# Interface edits in an antibody Fv against Aquitalea uracil-DNA glycosylase

The target was uracil-DNA glycosylase from Aquitalea.

Target sequence: MPATGQSTAPRPGCLACRHYHISHDARFPYACRALHIKSKRQPCIDVLEASGQPCLYRQQKTAPPS

Starting Fv, numbered sequentially along each chain: VH: EVQLQQSGTVLARPGASVKMSCEASGYISIYSTMHWVKQRPGQGLEWIGAIFPLLNQISYIQKFKGKAKLTAVTSTTSVYMELSSLTNEDSAVYYCTLRDNLTDLAYWGQGTLVTVSA VL: EIVLTQSPVTLSVTPGDSVSLSCRASRDVDDYLHWFQQTSHESPRLLIKYASTLASGIPSRFSGSGSGTDFTLSINSVETEDFGMYFCQQFYDDDLTFGGGTKLEIK

This is the structural model for those sequences.
Amino acid sequence: MPATGQSTAPRPGCLACRHYHISHDARFPYACRALHIKSKRQPCIDVLEASGQPCLYRQQKTAPPS
Amino acid sequence: EVQLQQSGTVLARPGASVKMSCEASGYISIYSTMHWVKQRPGQGLEWIGAIFPLLNQISYIQKFKGKAKLTAVTSTTSVYMELSSLTNEDSAVYYCTLRDNLTDLAYWGQGTLVTVSA
Amino acid sequence: EIVLTQSPVTLSVTPGDSVSLSCRASRDVDDYLHWFQQTSHESPRLLIKYASTLASGIPSRFSGSGSGTDFTLSINSVETEDFGMYFCQQFYDDDLTFGGGTKLEIK
């Protein structure tokens, strides 16, 4: 394989996405504000499985003020 | 361009149920969510809930749990809302609205008027 | 549930006036707030997304500002077609809510 490991930007899943949050519904604790969905796992996994492609709404979280 | 066509006016008696439809035409992104909104005369908008058809996921605001039931039929082009145990408080216009966050577009149906009278 | 309080309830102006409408959230909603317009007996339409981004096809006389709990919709030089109802909506929470609305009416 010729690539040096920079095959694409890492796909960090939902944890680094600003739209991701924990819901207060124990049945579906993982949520996305952009898509307005709740899931039993990170919503980006459901999107990938259902659509065949990575989530297109991902936006990196803004660093907290220090 | 997406167009949302809602079913016609409903006249109902207290205690009955009504099922209304929202049919989408045109291109619909797989990331679209169908929302339902209530508007009583002289009052503002109330969010009822939403269905994300790709994942068949449904959510309701607490006030409408047990009152409203959302369903979708095949591939997201038709969504239904059933209201049960109707009272005068359910008399309103009910809108469906499709939110497509990929294209930043929102589409609204023309509304379905429900009138509940004895 | 996140409560959105809009003020004023009614605002009477003449065409050409500039106005600002307020929406205050009971909790921090970041920029997860939309503004909608409902004129005449038509369906609502999206004006401002994510607190400050003008929706497609909306005239530049509309603008939005704010984040957190305090949001403002501004209309520069009101036109006759702008009279109607204006609603804010938060989508920070799983349960979406609307403000009570502001009626913009001709003086």

All structures and outcomes described here were computed rather than measured, and may not reflect real binding.

## CDR loops facing target Y57, R33, K38 and R18

The first candidate, heavy L102M with light Y92F, was predicted to make little difference to binding. Heavy L102 had packed against target L56 and Y57 and hydrogen-bonded to Y57 through its backbone, whereas methionine kept only the Y57 packing. Light F92 retained the backbone hydrogen bond and packing with target R33, suggesting that the tyrosine hydroxyl was dispensable. Heavy T33 lost its bond to the target L35 backbone. The starting design remained the running best.

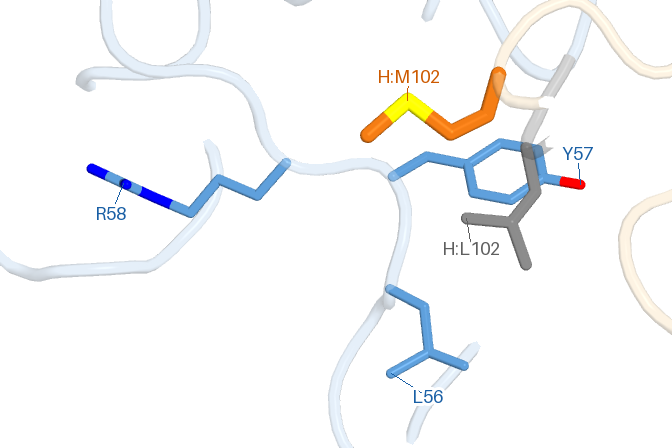
Heavy L102M near target L56, Y57 and R58, with the old binder laid onto the new pose (old side chain gray, new one orange, target residues blue). Dashes in these pictures mark polar contacts in a single prediction; the description keeps to bonds found in a majority of the models.

Heavy L54M with light Y92W also seemed binding-neutral in the model. The methionine rested on target V47, where leucine had met A50, and tryptophan preserved both contacts with target R33. The heavy T33 bond was again lost. These like-for-like exchanges appeared to be tolerated, but neither was kept.

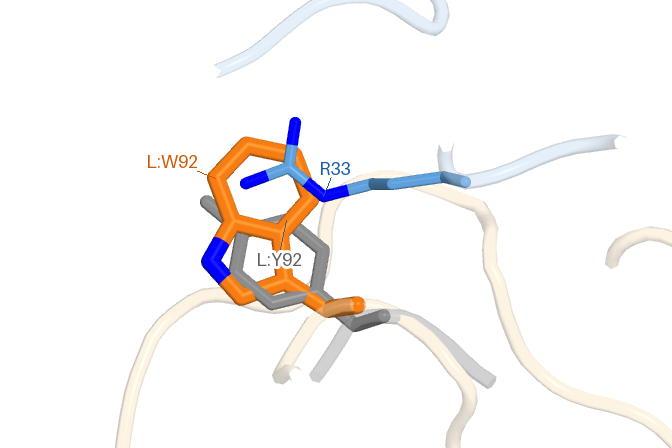
Light Y92W beside target R33.

The model suggested that light D94E left affinity about where it was. Aspartate had hydrogen-bonded to target H21 and lain against K38. The longer glutamate formed a salt bridge with K38 and bonded through its backbone to target H36. One set of polar contacts apparently replaced another of similar value, and the running best stood.

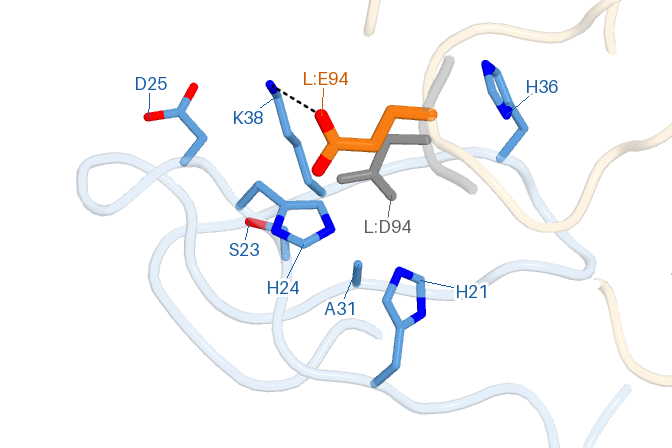
Light D94E among target residues including H21, H36 and K38.

Modeling suggested that, upon light D31A/Y32G, the binder lost affinity. Light D31 had formed a salt bridge with target R18, while light Y32 had packed against target R18, H19 and R33 and hydrogen-bonded to H19 and the R18 backbone. The edited Fv could not be placed reliably, so its contacts were unknown. Removing a charge and an aromatic ring together plausibly undermined this patch, and the pair was discarded.

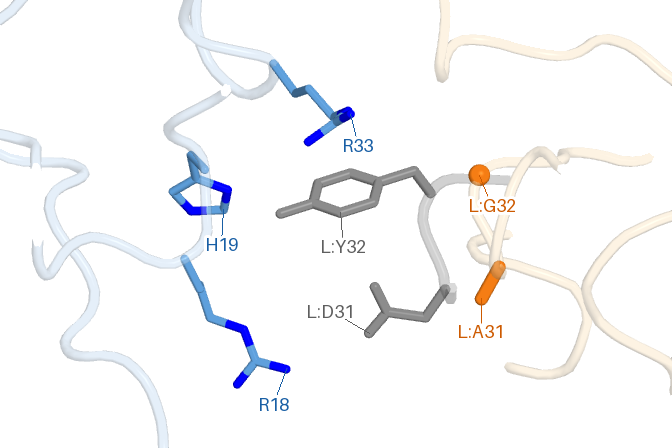
Light D31A/Y32G with target R18, H19 and R33.

Heavy R99K with light D94E was predicted to strengthen binding. Heavy R99 had made no consistent target contact, but lysine hydrogen-bonded to target H36 and the A34 backbone, and its own backbone bonded to target Y57. Light E94 again traded the target H21 bond for a salt bridge with K38. Nearby, heavy Y31 gained contact with target S51 and heavy N101 with target L56, while heavy L102 lost its packing and heavy T33 its bond. Because D94E alone had been neutral, the gain probably required the lysine, by itself or together with the glutamate. Both edits were carried forward.

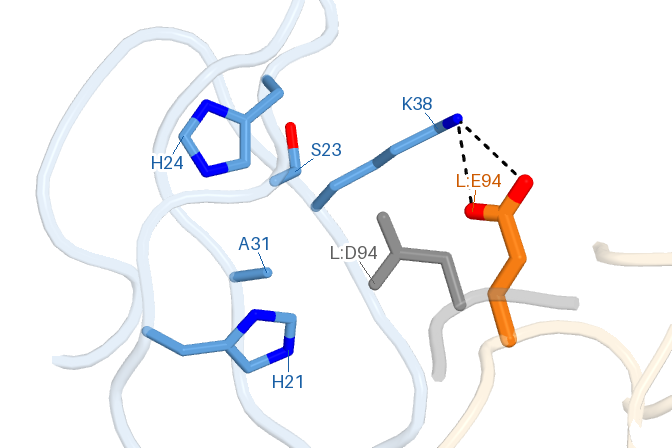
Light D94E with target H21, S23, H24, A31 and K38.

## The target H36 strand and the V47 to Y57 surface

Light F91T was a probable impairment to binding in the model. Both phenylalanine and threonine packed against target H36, so no lost contact explained the result. In this setting, a small polar side chain may have covered the histidine less well than a ring did. The edit was set aside.

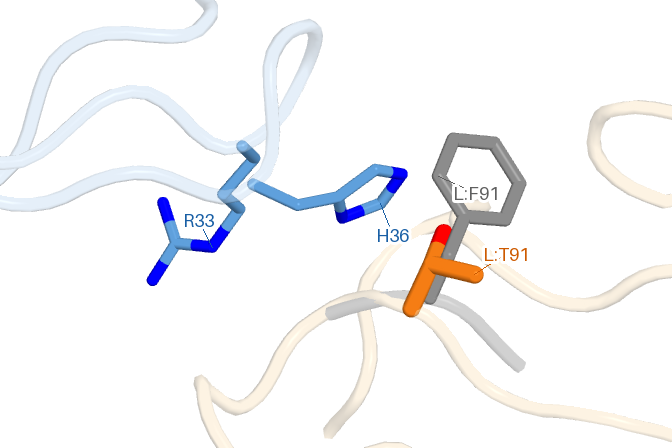
Light F91T near target R33 and H36.

Heavy F52Q seemed to leave predicted binding much the same. Phenylalanine had lain against target L35 and I37, and glutamine reached only I37. Heavy Y31 shifted from target S51 to L35, and heavy N101 lost its packing with target L56. Meanwhile, heavy T33 regained its bond to target L35 and light E94 bonded to target H36. Gains and losses may have offset each other, and the running best was retained.

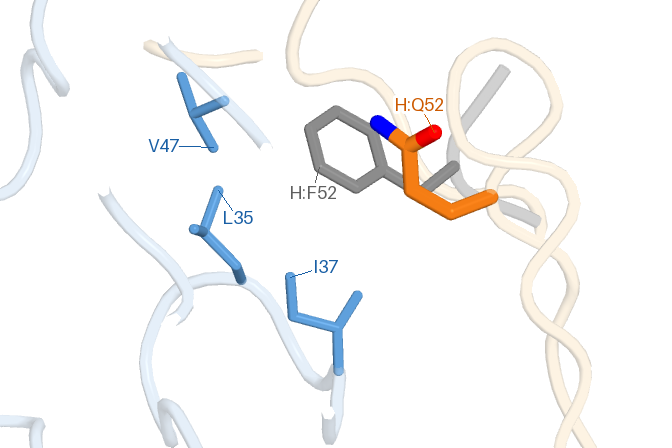
Heavy F52Q with target L35, I37 and V47.

The model suggested that heavy Y31Q left affinity far higher than before. Tyrosine had packed against target V47, S51 and L56 and hydrogen-bonded to S51 and the backbones of Q53 and P54. Glutamine kept those bonds, added one to the target L56 backbone, and packed against V47, C55 and L56. Its slim, flexible amide can both donate and accept hydrogen bonds, which probably suited this stretch of accessible backbone better than a bulky phenol.

The surroundings adjusted too. Heavy T33 bonded to the target L35 backbone, and heavy W47 and L54 settled against target H36 and V47, respectively. Heavy K99 lost its bond to target A34, and light F91 its packing with target H36. This candidate became the running best.

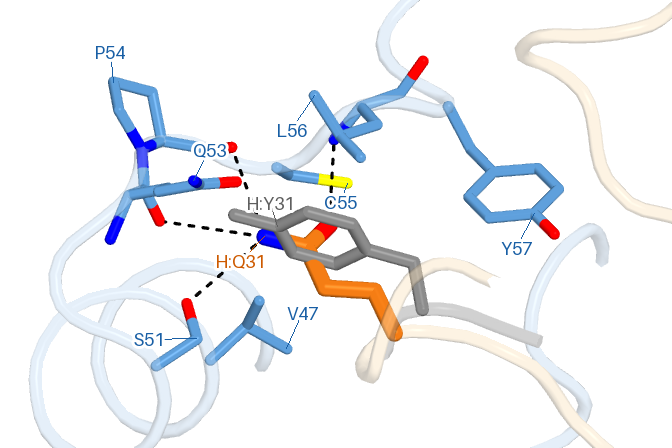
Heavy Y31Q with target V47, S51 and Q53 through Y57.

Upon heavy Q31M with light Y92D, the binder was predicted to lose affinity. Methionine packed against target V47, Q53, C55 and L56 and bonded through its backbone to Y57, but lacked all of glutamine's hydrogen bonds. Light D92 kept the packing and backbone bond with target R33 and replaced a side-chain hydrogen bond with a salt bridge. Among other shifts, heavy T33 and Q57 lost their bonds to the target backbone. Loss of the amide was a plausible cause, although neither edit was tested alone. Both were dropped.

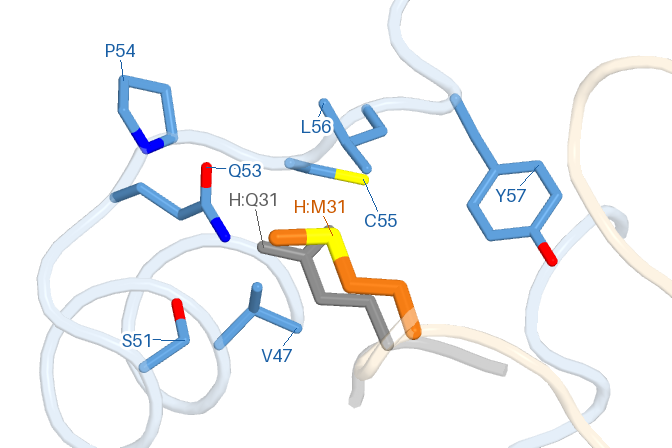
Heavy Q31M with target V47, S51 and Q53 through Y57.

## The heavy-chain periphery and the light-chain face

Heavy L105N was a probable wash for predicted binding. Neither side chain at this CDR-H3 position engaged the target consistently, which may explain why the change in polarity mattered little. The edit was not kept.

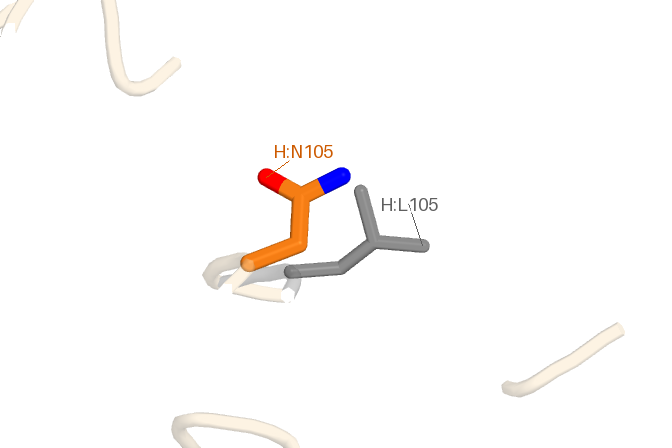
Heavy L105N, with no target residue close enough to be drawn.

Heavy S59Y with light Y32G appeared binding-neutral in the model. Heavy Y59 packed against target H36 in place of serine's hydrogen bond. Light G32 gave up the tyrosine's network with target R18, H19 and R33 and only grazed R18. Heavy Q31 and K99 gained contacts, while heavy T33, L54 and N101 lost some. The contacts did not readily explain this tolerance, though the new tyrosine or the remodeled heavy-chain interface may have compensated. The running best was unchanged.

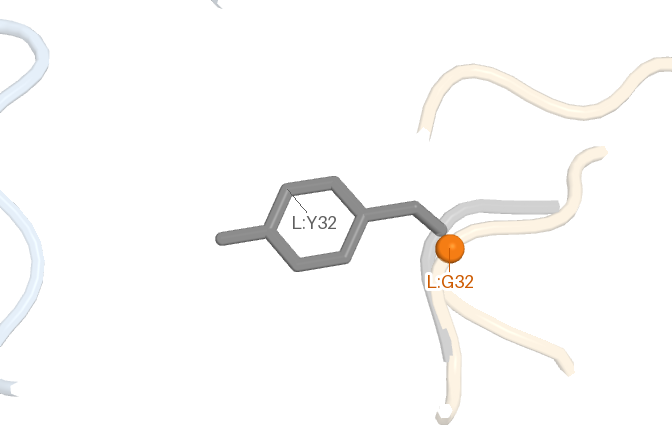
Light Y32G, with the old binder laid onto the new pose and no target residue near enough to be drawn.

The model suggested that heavy I28V left affinity essentially as before. Neither residue held a lasting target contact, so removing a methyl group presumably cost little, although heavy N101 lost a bond to the target L56 backbone. Isoleucine was retained.

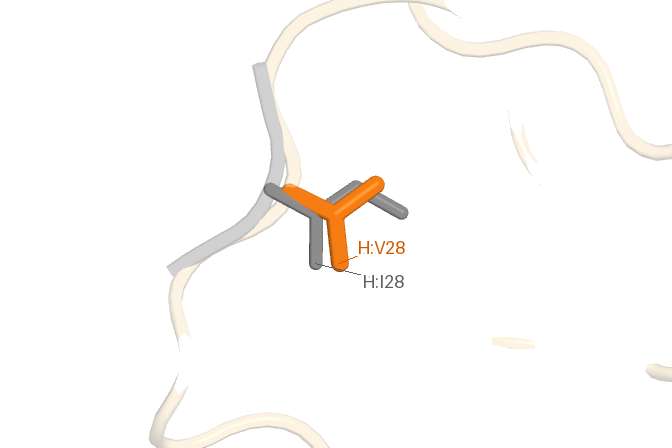
Heavy I28V, with no target residue within drawing range.

Modeling suggested that, upon heavy A106I with light F91T, the binder gained affinity. Heavy position 106 had no stable target contact before or after, and light position 91 only brushed target R33 in either form. Elsewhere, heavy S32 gained a hydrogen bond to target Y57, heavy K99 packed against that tyrosine, and heavy T33 packed against target L35. Heavy N101 lost its bonds to target L56 and Y57.

The benefit was therefore probably indirect, perhaps through loop positioning, and could not be assigned to either edit. Light F91T had been unfavorable earlier, but the phenylalanine had since lost its contact with target H36 and may have become easier to replace. Both edits entered the running best.

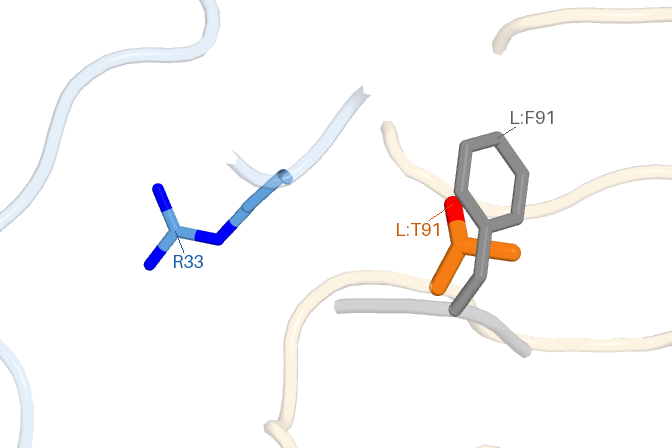
Light F91T beside target R33.

Heavy S32I with light Y50N was predicted to leave binding about unchanged. Isoleucine could not reproduce serine's hydrogen bond to target Y57 and made only glancing contact, while asparagine lost the tyrosine's packing against target R18 and H19. Light Y92 gained a bond to target R33, but heavy L54 and D104 lost contacts with target V47 and Q59, respectively. Why these losses cost so little was unclear. Neither edit was adopted.

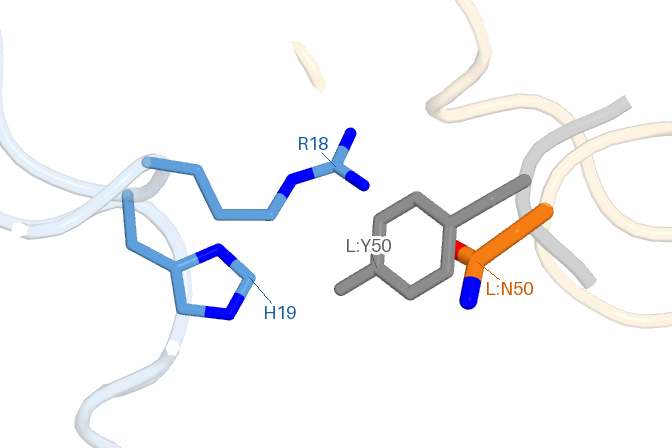
Light Y50N with target R18 and H19.

Light D30E had little apparent effect on modeled binding. Although light D30 had formed a salt bridge with target R18 in the starting design, it no longer made a persistent contact, and the longer glutamate established none. The running best stood.

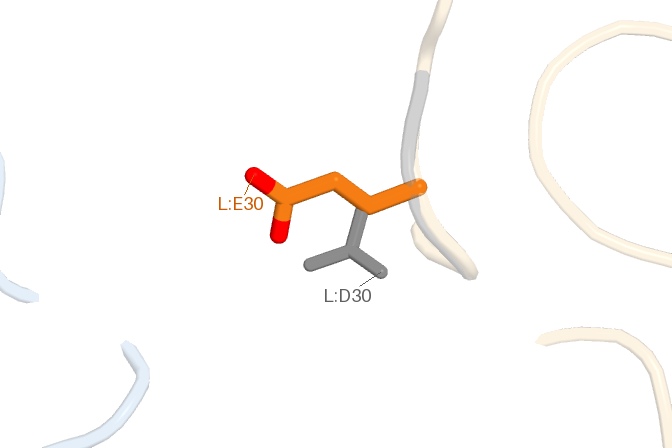
Light D30E, with no target residue close enough to be shown.

## The interface as a whole

The overall best design carried heavy Y31Q/R99K/A106I and light F91T/D94E. It was predicted to bind far better than the starting Fv, with a confidently modeled interface.

Final Fv: VH: EVQLQQSGTVLARPGASVKMSCEASGYISIQSTMHWVKQRPGQGLEWIGAIFPLLNQISYIQKFKGKAKLTAVTSTTSVYMELSSLTNEDSAVYYCTLKDNLTDLIYWGQGTLVTVSA VL: EIVLTQSPVTLSVTPGDSVSLSCRASRDVDDYLHWFQQTSHESPRLLIKYASTLASGIPSRFSGSGSGTDFTLSINSVETEDFGMYFCQQTYDEDLTFGGGTKLEIK

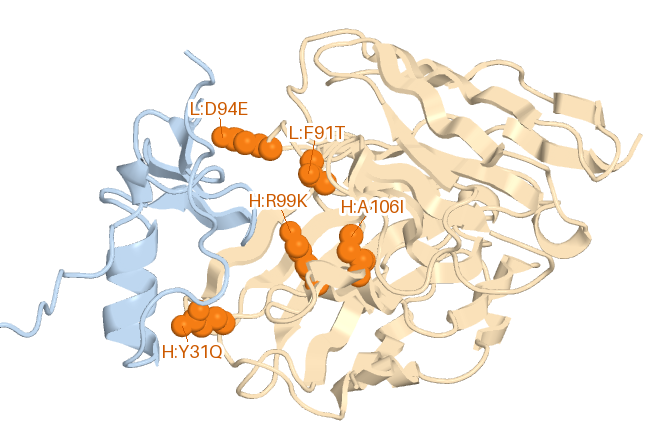
The whole final complex, with the target pale blue, the binder pale orange and the side chains that differ from the start as orange spheres.

The predictions most clearly favored glutamine at heavy 31, where it hydrogen-bonded to target S51 and the backbones of Q53, P54 and L56. They also favored lysine at heavy 99, beside target Y57, together with glutamate at light 94, near target H36 and K38. Heavy I106 and light T91 were supported only as a pair. Around these positions, hydrophobic heavy F52 and L54 covered target L35, I37, V47 and A50, acidic light D31 paired with target R18, and aromatic light Y32, Y50 and Y92 lay along target R18, H19 and R33.

The predictions argued against tyrosine at heavy 31, methionine there combined with aspartate at light 92, stripping light D31 and Y32 together, and shrinking light F91 while it rested on target H36. Exchanging one aromatic for another at light 92, or making lone edits at positions without target contacts, offered little. Above all, they favored a binder that met this target's accessible backbone with a well-placed polar side chain, surrounded by hydrophobic packing.